Researcher: How does a binder grip a surface where an exposed tryptophan and a proline lie among acidic side chains, which are costly to strip of water? That is the problem at this site on the ferredoxin subunit of 3-phenylpropionate/trans-cinnamate dioxygenase from Actinomycetes.

The target is: MTGISGNDGSSTGIRVASVDDIPEGEGIAISSDITGTEDDIAILRDDDGTCWALNDTCTHETASLAEGWVEDGDVECPLHSSRFNLRTGKVDGLPATRDTVPHRVEVRDGEVYLFPGERP

The starting 88-residue minibinder is: SFYREAERFLRRRDPSRQRVLNAFAFIDRALENFNPGQPDRARRRLMRLIERIERIMDEDPTFSEEEKRRIRRLIREAEREFERLRRQ

The two are predicted to dock like this:
């Protein structure tokens, strides 16, 4: 219990990358050792330059979504073309049938800050 | 398919080679799904996948000169296939 600011982990976020280091249509994986989450987290940069985050492991097969192709609000898995909505984590394309988990990201002065477990 | 051609000589089982194979699989999908109504979009996708492949090779010193030469040959073949599709 606290009523004092400055002890708010969600407001500080984790600085994970420079936006300029993530080409449009690509992503990078942030280790679960850094994020404190069960899975690694993929930071994904859409073709309009917006950054998003999803659990890194595709729910269809063991593949990294950070290694996928990002376009038009979706990421496509490299193995079997499963697609996931970047904002909601919902499956947009087979063969995956299980949604993944989105995480909030903010860009501040060209730096990507990740808030694991928070909804975008 | 460019994926299968690359697979024939990228025998080492490591993340960098898997990333190159994945990029060629995306190239195969882009060419198979080519939309003549959006050729600039298709060109941009191809160029970015090629840049991804080149970056992987530049960052991982374990790629042999023969592997790089064969990968670049496949890239040129993919560019030629795109141009063929665009001209139809």
């Amino acid at each position: 219990m606290t009523g004092i600011s400055g002890n708010d982990g969600s407001s500080t976020g984790i600085r994970v990358a420079s936006v300029d280091d993530i080409p449009e249509g690509e992503g990078i994986a942030i280790s679960s050792d850094i994020t404190g989450t069960e899975d690694d987290i993929a930071i994904l940069r859409d073709d309009d330059g917006t950054c998003w985050a999803l659990n890194d492991t595709c729910t269809h097969e063991t593949a990294s979504l950070a290694e996928g192709w990002v376009e038009d609000g979706d990421v496509e898995c490299p193995l079997h073309s499963s697609r996931f909505n970047l904002r909601t984590g919902k499956v947009d394309g087979l063969p995956a049938t299980r949604d993944t988990v989105p995480h909030r990201v903010e860009v501040r002065d060209g730096e990507v800050y990740l808030f694991p477990g928070e909804r975008p | 398919s460019f994926y299968r051609e690359a697979e024939r000589f990228l025998r080492r089982r490591d993340p960098s080679r898997q990333r190159v194979l994945n990029a060629f699989a995306f190239i195969d999908r882009a060419l198979e799904n080519f939309n003549p109504g959006q050729p600039d979009r298709a060109r941009r996708r191809l160029m970015r996948l090629i840049e991804r492949i080149e970056r992987i090779m530049d960052e991982d010193p374990t790629f042999s000169e023969e592997e790089k030469r064969r990968i670049r040959r496949l890239i040129r073949e993919a560019e030629r296939e795109f141009e063929r599709l665009r001209r139809q």

Modeller: All structures and outcomes here are computed predictions about the interface, not measurements. Initially, the binder's helix 2 lies against target Pro78, while helix 3 covers target Trp69 and reaches the surrounding carboxylates.

Researcher: What happens when binder Tyr3 goes to Arg in helix 1, and Phe26 to Leu in helix 2?

Modeller: The pair is predicted to be beneficial, giving the best design so far. Position 3 makes no stable contact either way. Leu26 keeps phenylalanine's contacts with target Gly68, Trp69, Glu76 and Pro78, while binder Arg45 switches its salt bridge from target Glu71 to Glu76. Leucine may fit this patch better, though neither mutation is tested alone.

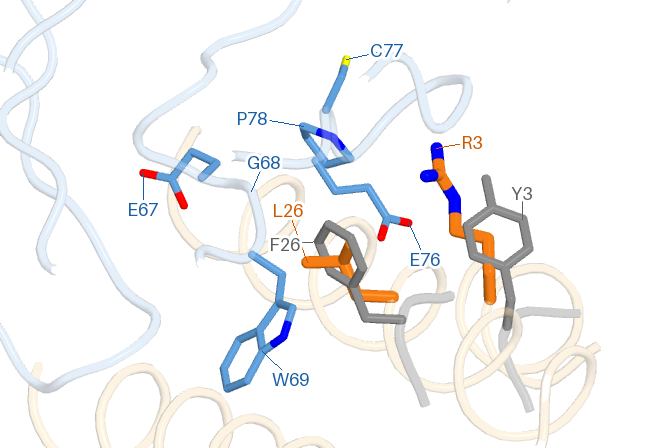
Phe26 to Leu and Tyr3 to Arg, with old side chains gray, new ones orange, and target residues including Trp69 and Pro78 blue. Only one of the repeated predictions is pictured each time, with dashes for its possible hydrogen bonds; the text counts only contacts that most of the models share.

Researcher: From there, what about Arg44 to Tyr, Arg45 to Phe, Leu49 to Gly and Arg52 to Ala, all in helix 3?

Modeller: These are predicted to be strongly deleterious, leaving no reliable placement for the binder. The arginines paired with target Glu24, Glu76 and Glu26 respectively, and Leu49 rested on target Trp69. The replacements cannot form salt bridges, and glycine may also loosen the helix.

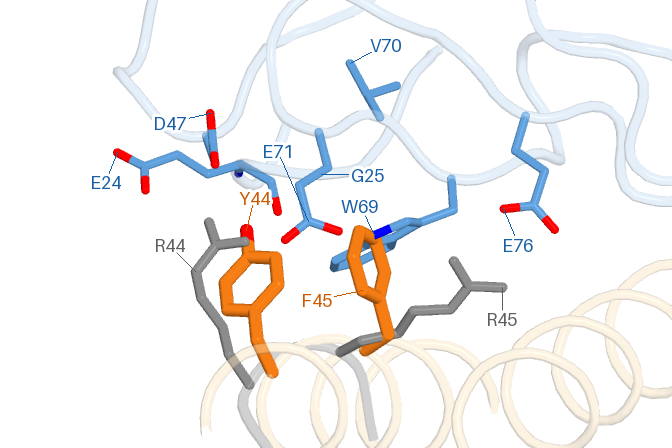
Arg45 to Phe and Arg44 to Tyr, overlaid on the earlier pose, with target Glu24, Trp69 and Glu76.

Researcher: And Leu26 to Ala with Arg29 to Ile, in helix 2?

Modeller: The prediction is strongly deleterious, with no dependable pose. Arg29 paired with target Glu76 and hydrogen-bonded to the backbone of Cys77 and Pro78. Isoleucine's side chain can do neither, and alanine probably underfills leucine's place.

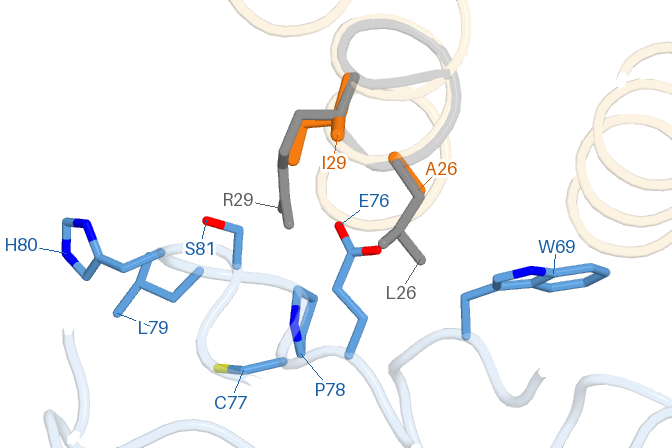
Arg29 to Ile and Leu26 to Ala, overlaid on the earlier pose, with target Trp69, Glu76 and Pro78.

Researcher: How about Arg44 to Lys and Arg45 to Met?

Modeller: This design is predicted to be strongly deleterious, and the binder shifts. Lys44 loses the bridge to target Glu24. Arg45 lay on target Trp69 and paired with Glu76, whereas Met45 only grazes Pro78. Position 45 may need charge as well as length.

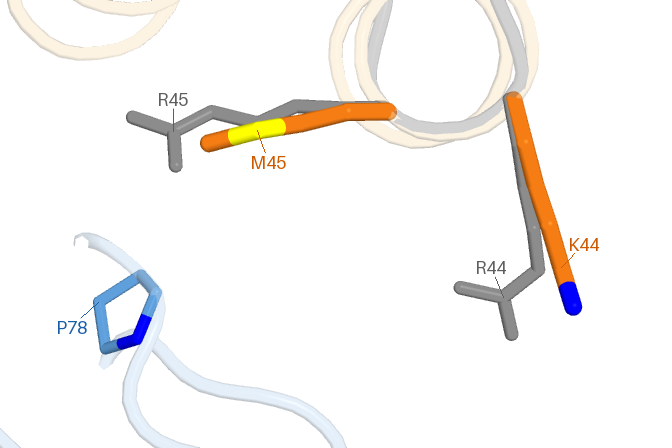
Arg45 to Met and Arg44 to Lys with target Pro78, the old binder overlaid on the new pose.

Researcher: What do Arg45 to Glu and Leu49 to Ala do?

Modeller: They are predicted to be strongly deleterious, and the binder's position becomes uncertain. Both original residues touched target Trp69. Alanine offers it less surface, and glutamate probably repels target Glu76, the arginine's former partner.

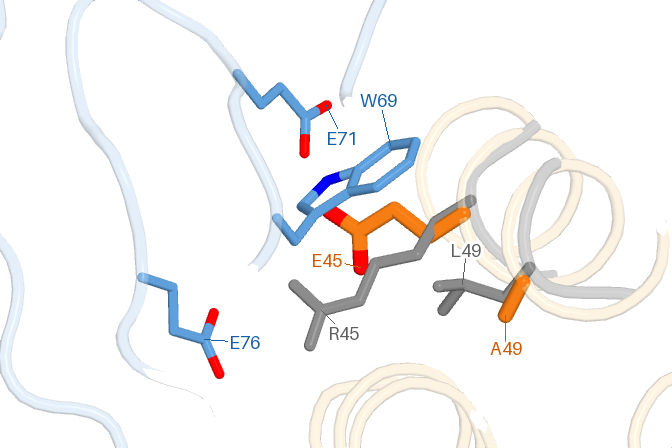
Arg45 to Glu and Leu49 to Ala, overlaid on the earlier pose, with target Trp69, Glu71 and Glu76.

Researcher: And Arg29 to Tyr with Arg52 to Gln?

Modeller: The predicted effect is strongly deleterious, without a trustworthy pose. Besides pairing with target Glu26, Arg52 donated hydrogen bonds to the backbone of Glu67 and Gly68. Glutamine is shorter and uncharged, and tyrosine cannot replace Arg29's salt bridge, so both helices may lose an anchor.

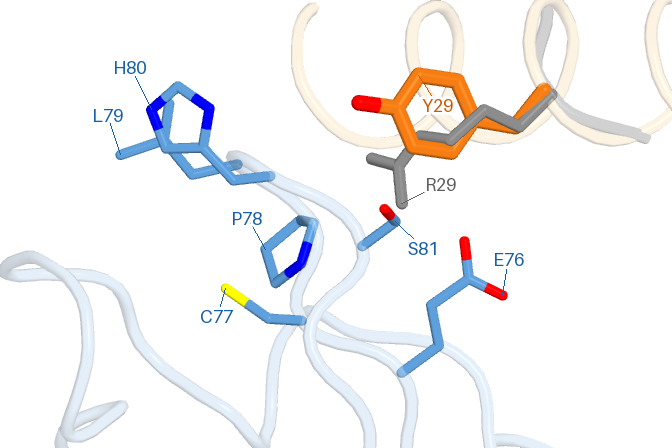
Arg29 to Tyr, overlaid on the earlier pose, with target Glu76 through Ser81.

Researcher: What about Arg29 to Trp, with Arg41 to Tyr in helix 3?

Modeller: Together they are predicted to be strongly deleterious. In a shifted pose, Trp29 rests on target Leu79 and His80, and Tyr41 on Ser81. This packing apparently cannot repay the lost salt bridges, from Arg29 to target Glu76 and from Arg41 to Glu71 and Asp72.

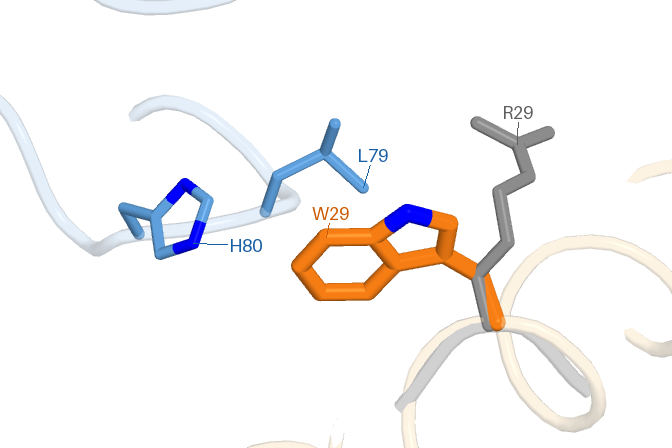
Arg29 to Trp with target Leu79 and His80, the old binder overlaid on the new pose.

Researcher: How do Arg44 to Thr and Leu49 to Asn fare?

Modeller: They are predicted to be strongly deleterious, and no clear arrangement emerges. Threonine gives up the charge facing target Glu24, while polar asparagine is probably a poor substitute for leucine against the target's Trp69 ring.

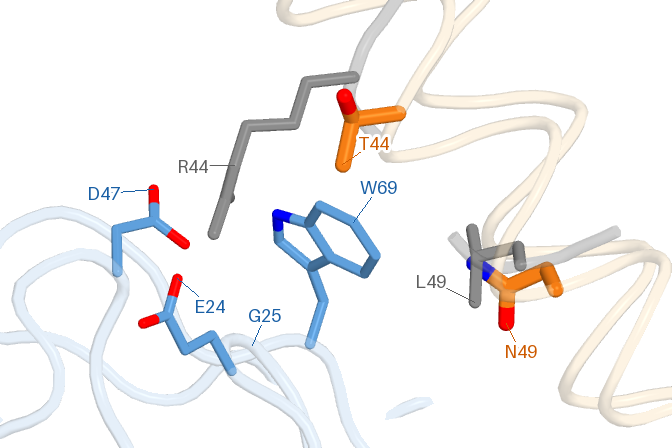
Arg44 to Thr and Leu49 to Asn with target Glu24, Asp47 and Trp69.

Researcher: Across helices 2 and 3, what about Arg19 to Asn, Arg41 to Ala, Arg48 to Val and Arg55 to Leu?

Modeller: That set is predicted to be strongly deleterious, and the binder cannot be placed reliably. Arg19 paired with target Glu67, Arg41 with Glu71 and Asp72, and Arg55 with Glu26. Arg48 touched target Trp69 and the Glu24 backbone. Removing four positive charges likely weakens attraction across this acidic site.

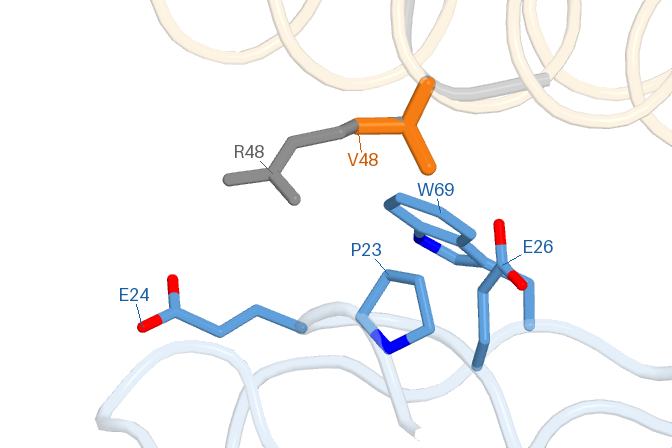
Arg48 to Val, overlaid on the earlier pose, with target Glu24 and Trp69.

Researcher: And Arg45 to Met with Arg52 to Lys?

Modeller: The prediction is strongly deleterious, with the pose unresolved. Methionine cannot pair with target Glu76. Lysine keeps the charge at 52 but lacks arginine's branched tip, which may be needed to engage target Glu26 and the backbone together.

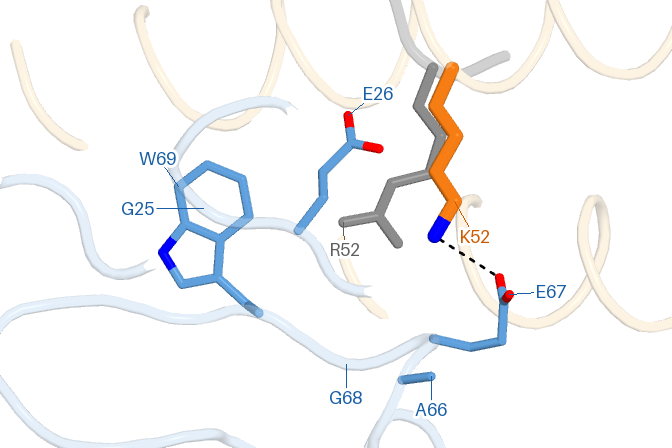
Arg52 to Lys with target Glu26, Glu67 and Gly68.

Researcher: What comes of Arg19 to Lys and Arg29 to Leu?

Modeller: This pair is predicted to be strongly deleterious, yielding no convincing complex. Lysine could in principle still pair with target Glu67, so suspicion falls on leucine, which cannot reproduce Arg29's polar contacts around target Glu76.

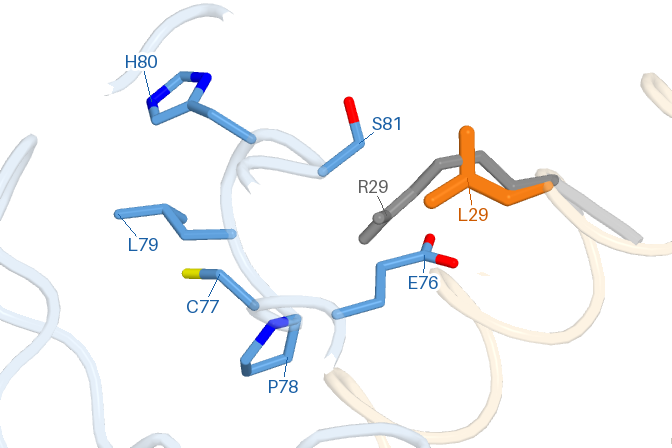
Arg29 to Leu, overlaid on the earlier pose, with target Glu76 through Ser81.

Researcher: How about Arg3 to Tyr, Leu26 to Met, Pro39 to Glu and Arg48 to Lys?

Modeller: These are predicted to be deleterious. Met26 retains target Trp69 and Pro78 but loses Gly68 and Glu76. Lys48 leaves target Trp69 and the Glu24 backbone to pair with Asp47. Binder positions 3 and 39 have no lasting contacts before or after, so reduced packing is a plausible cause.

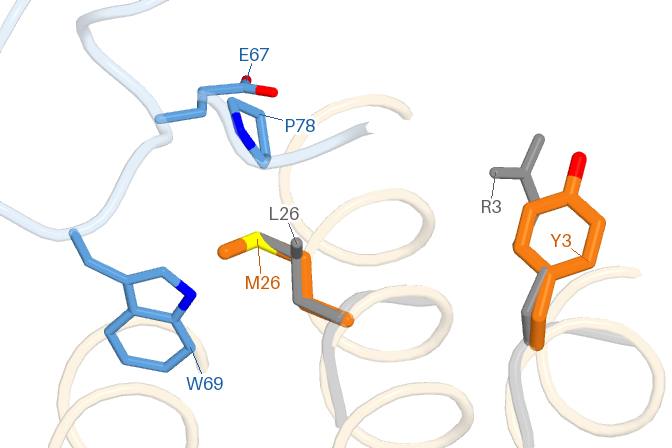
Leu26 to Met and Arg3 to Tyr with target Glu67, Trp69 and Pro78, the old binder overlaid on the new pose.

Researcher: And Arg45 to Lys with Arg48 to Lys?

Modeller: This is predicted to be beneficial and becomes the best design so far. Both lysines lie against target Trp69, and Lys45 keeps the Glu76 salt bridge. Position 48 loses its backbone hydrogen bond, while binder Asn22 gains a hydrogen bond to target Glu67. Lysine offers hydrocarbon for the ring and charge for the acids, though the contacts don't clearly explain its advantage over arginine.

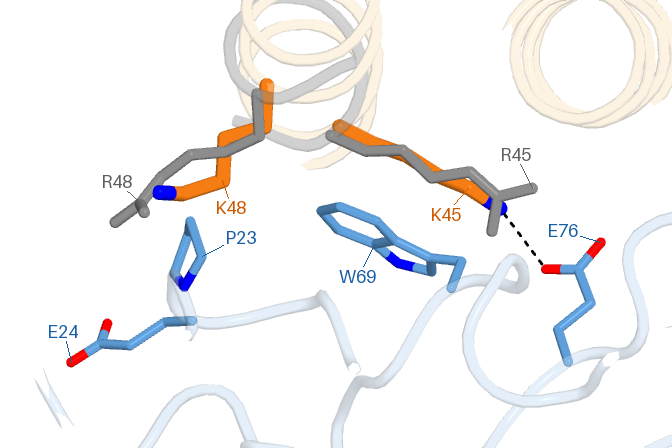
Arg48 to Lys and Arg45 to Lys with target Glu24, Trp69 and Glu76.

Researcher: From there, what about Arg19 to Glu and Leu26 to Gln?

Modeller: The predicted effect is strongly deleterious, with no settled pose. Glutamate brings a negative charge where Arg19 touched target Glu67, and glutamine puts an amide where leucine met target Trp69 and Pro78. Either mismatch could be responsible.

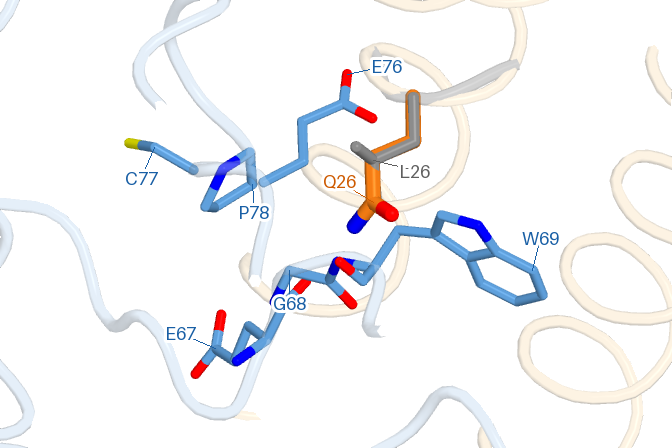
Leu26 to Gln, overlaid on the earlier pose, with target Gly68, Trp69 and Pro78.

Researcher: What about Gln18 to Arg, Arg29 to Asn, Arg41 to Lys and Glu65 to Arg?

Modeller: They are predicted to be beneficial, and all four carry forward. In helix 2, Arg18 turns a glancing contact with target Glu67 into a salt bridge. Asn29 trades arginine's broad network for a hydrogen bond to target Ser81. Lys41 still pairs with target Asp72 but now just rests against Glu71. Position 65, in helix 4, has no regular partner either way, though its charge reversal may help at a distance. No single mutation can take the credit.

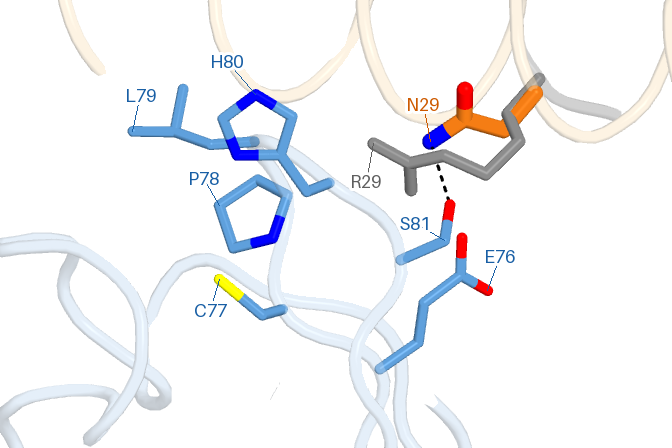
Arg29 to Asn with target Glu76 through Ser81.

Researcher: And Ala25 to Met with Leu26 to Asn, in helix 2?

Modeller: That design is predicted to be strongly deleterious. Met25 lies against target Pro78 and Leu79, where alanine only brushed Pro78. Asn26 hydrogen-bonds to the target's Glu67 backbone but loses Trp69 and Glu76. The added contacts seemingly cannot make up for leucine's nonpolar cover.

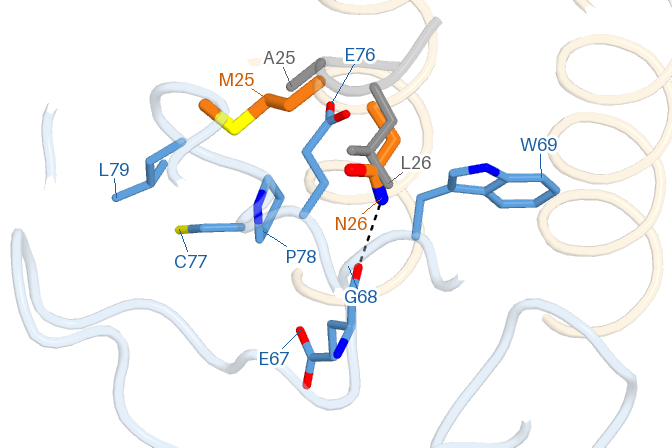
Leu26 to Asn and Ala25 to Met with target Glu67, Trp69, Pro78 and Leu79.

Researcher: How do Arg44 to Lys and Leu49 to Glu fare?

Modeller: They are predicted to be strongly deleterious, leaving the pose in doubt. By now Arg44 only skims target Glu24, Asp47 and Trp69. The likelier cost is replacing Leu49, against that tryptophan, with a carboxylate facing an already acidic surface.

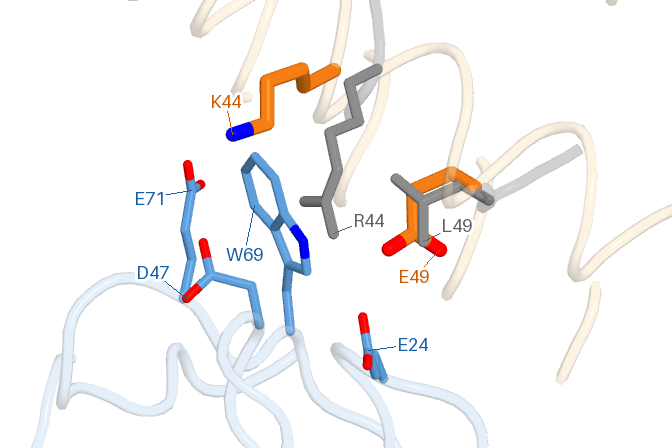
Arg44 to Lys and Leu49 to Glu with target Glu24, Asp47, Trp69 and Glu71.

Researcher: Which design is best overall?

Modeller: The one carrying Tyr3 to Arg, Gln18 to Arg, Phe26 to Leu, Arg29 to Asn, and Arg41, Arg45 and Arg48 each to Lys. Together these are predicted to be strongly beneficial relative to the start, with a confidently modelled interface.

Its sequence is: SFRREAERFLRRRDPSRRRVLNAFALIDNALENFNPGQPDKARRKLMKLIERIERIMDEDPTFSREEKRRIRRLIREAEREFERLRRQ

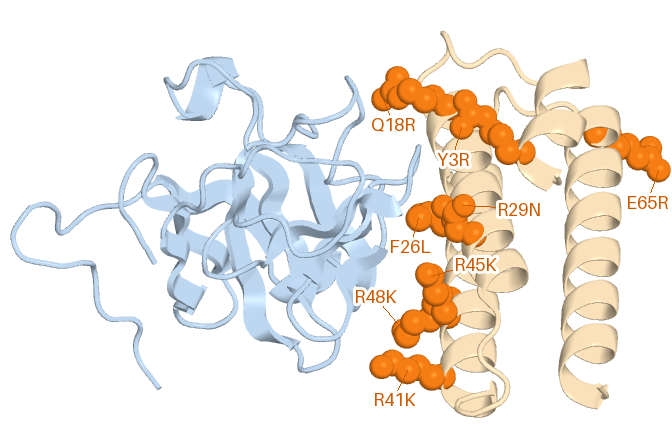
The whole final complex, with the target pale blue, the binder pale orange and side chains that differ from the start as orange spheres.

Researcher: So what does this target want from a binder?

Modeller: The predictions favor a nonpolar center ringed by positive charge. Binder Leu26 and Leu49 cover target Trp69, helped by the stems of Lys45 and Lys48. Around them, binder Arg18 pairs with target Glu67, Lys41 with Asp72, Lys45 with Glu76, and Arg52 and Arg55 with Glu26. Binder Arg52 also holds the target backbone, while Asn22 and Asn29 supply hydrogen bonds.

Because the mutations come in groups, rules for single positions remain inferences. Still, the predictions disfavor small or polar residues at binder positions 26 and 49, hydrophobic or aromatic ones at 29, acids at 19, 45 or 49, losing the charge at 45, and replacing Arg52.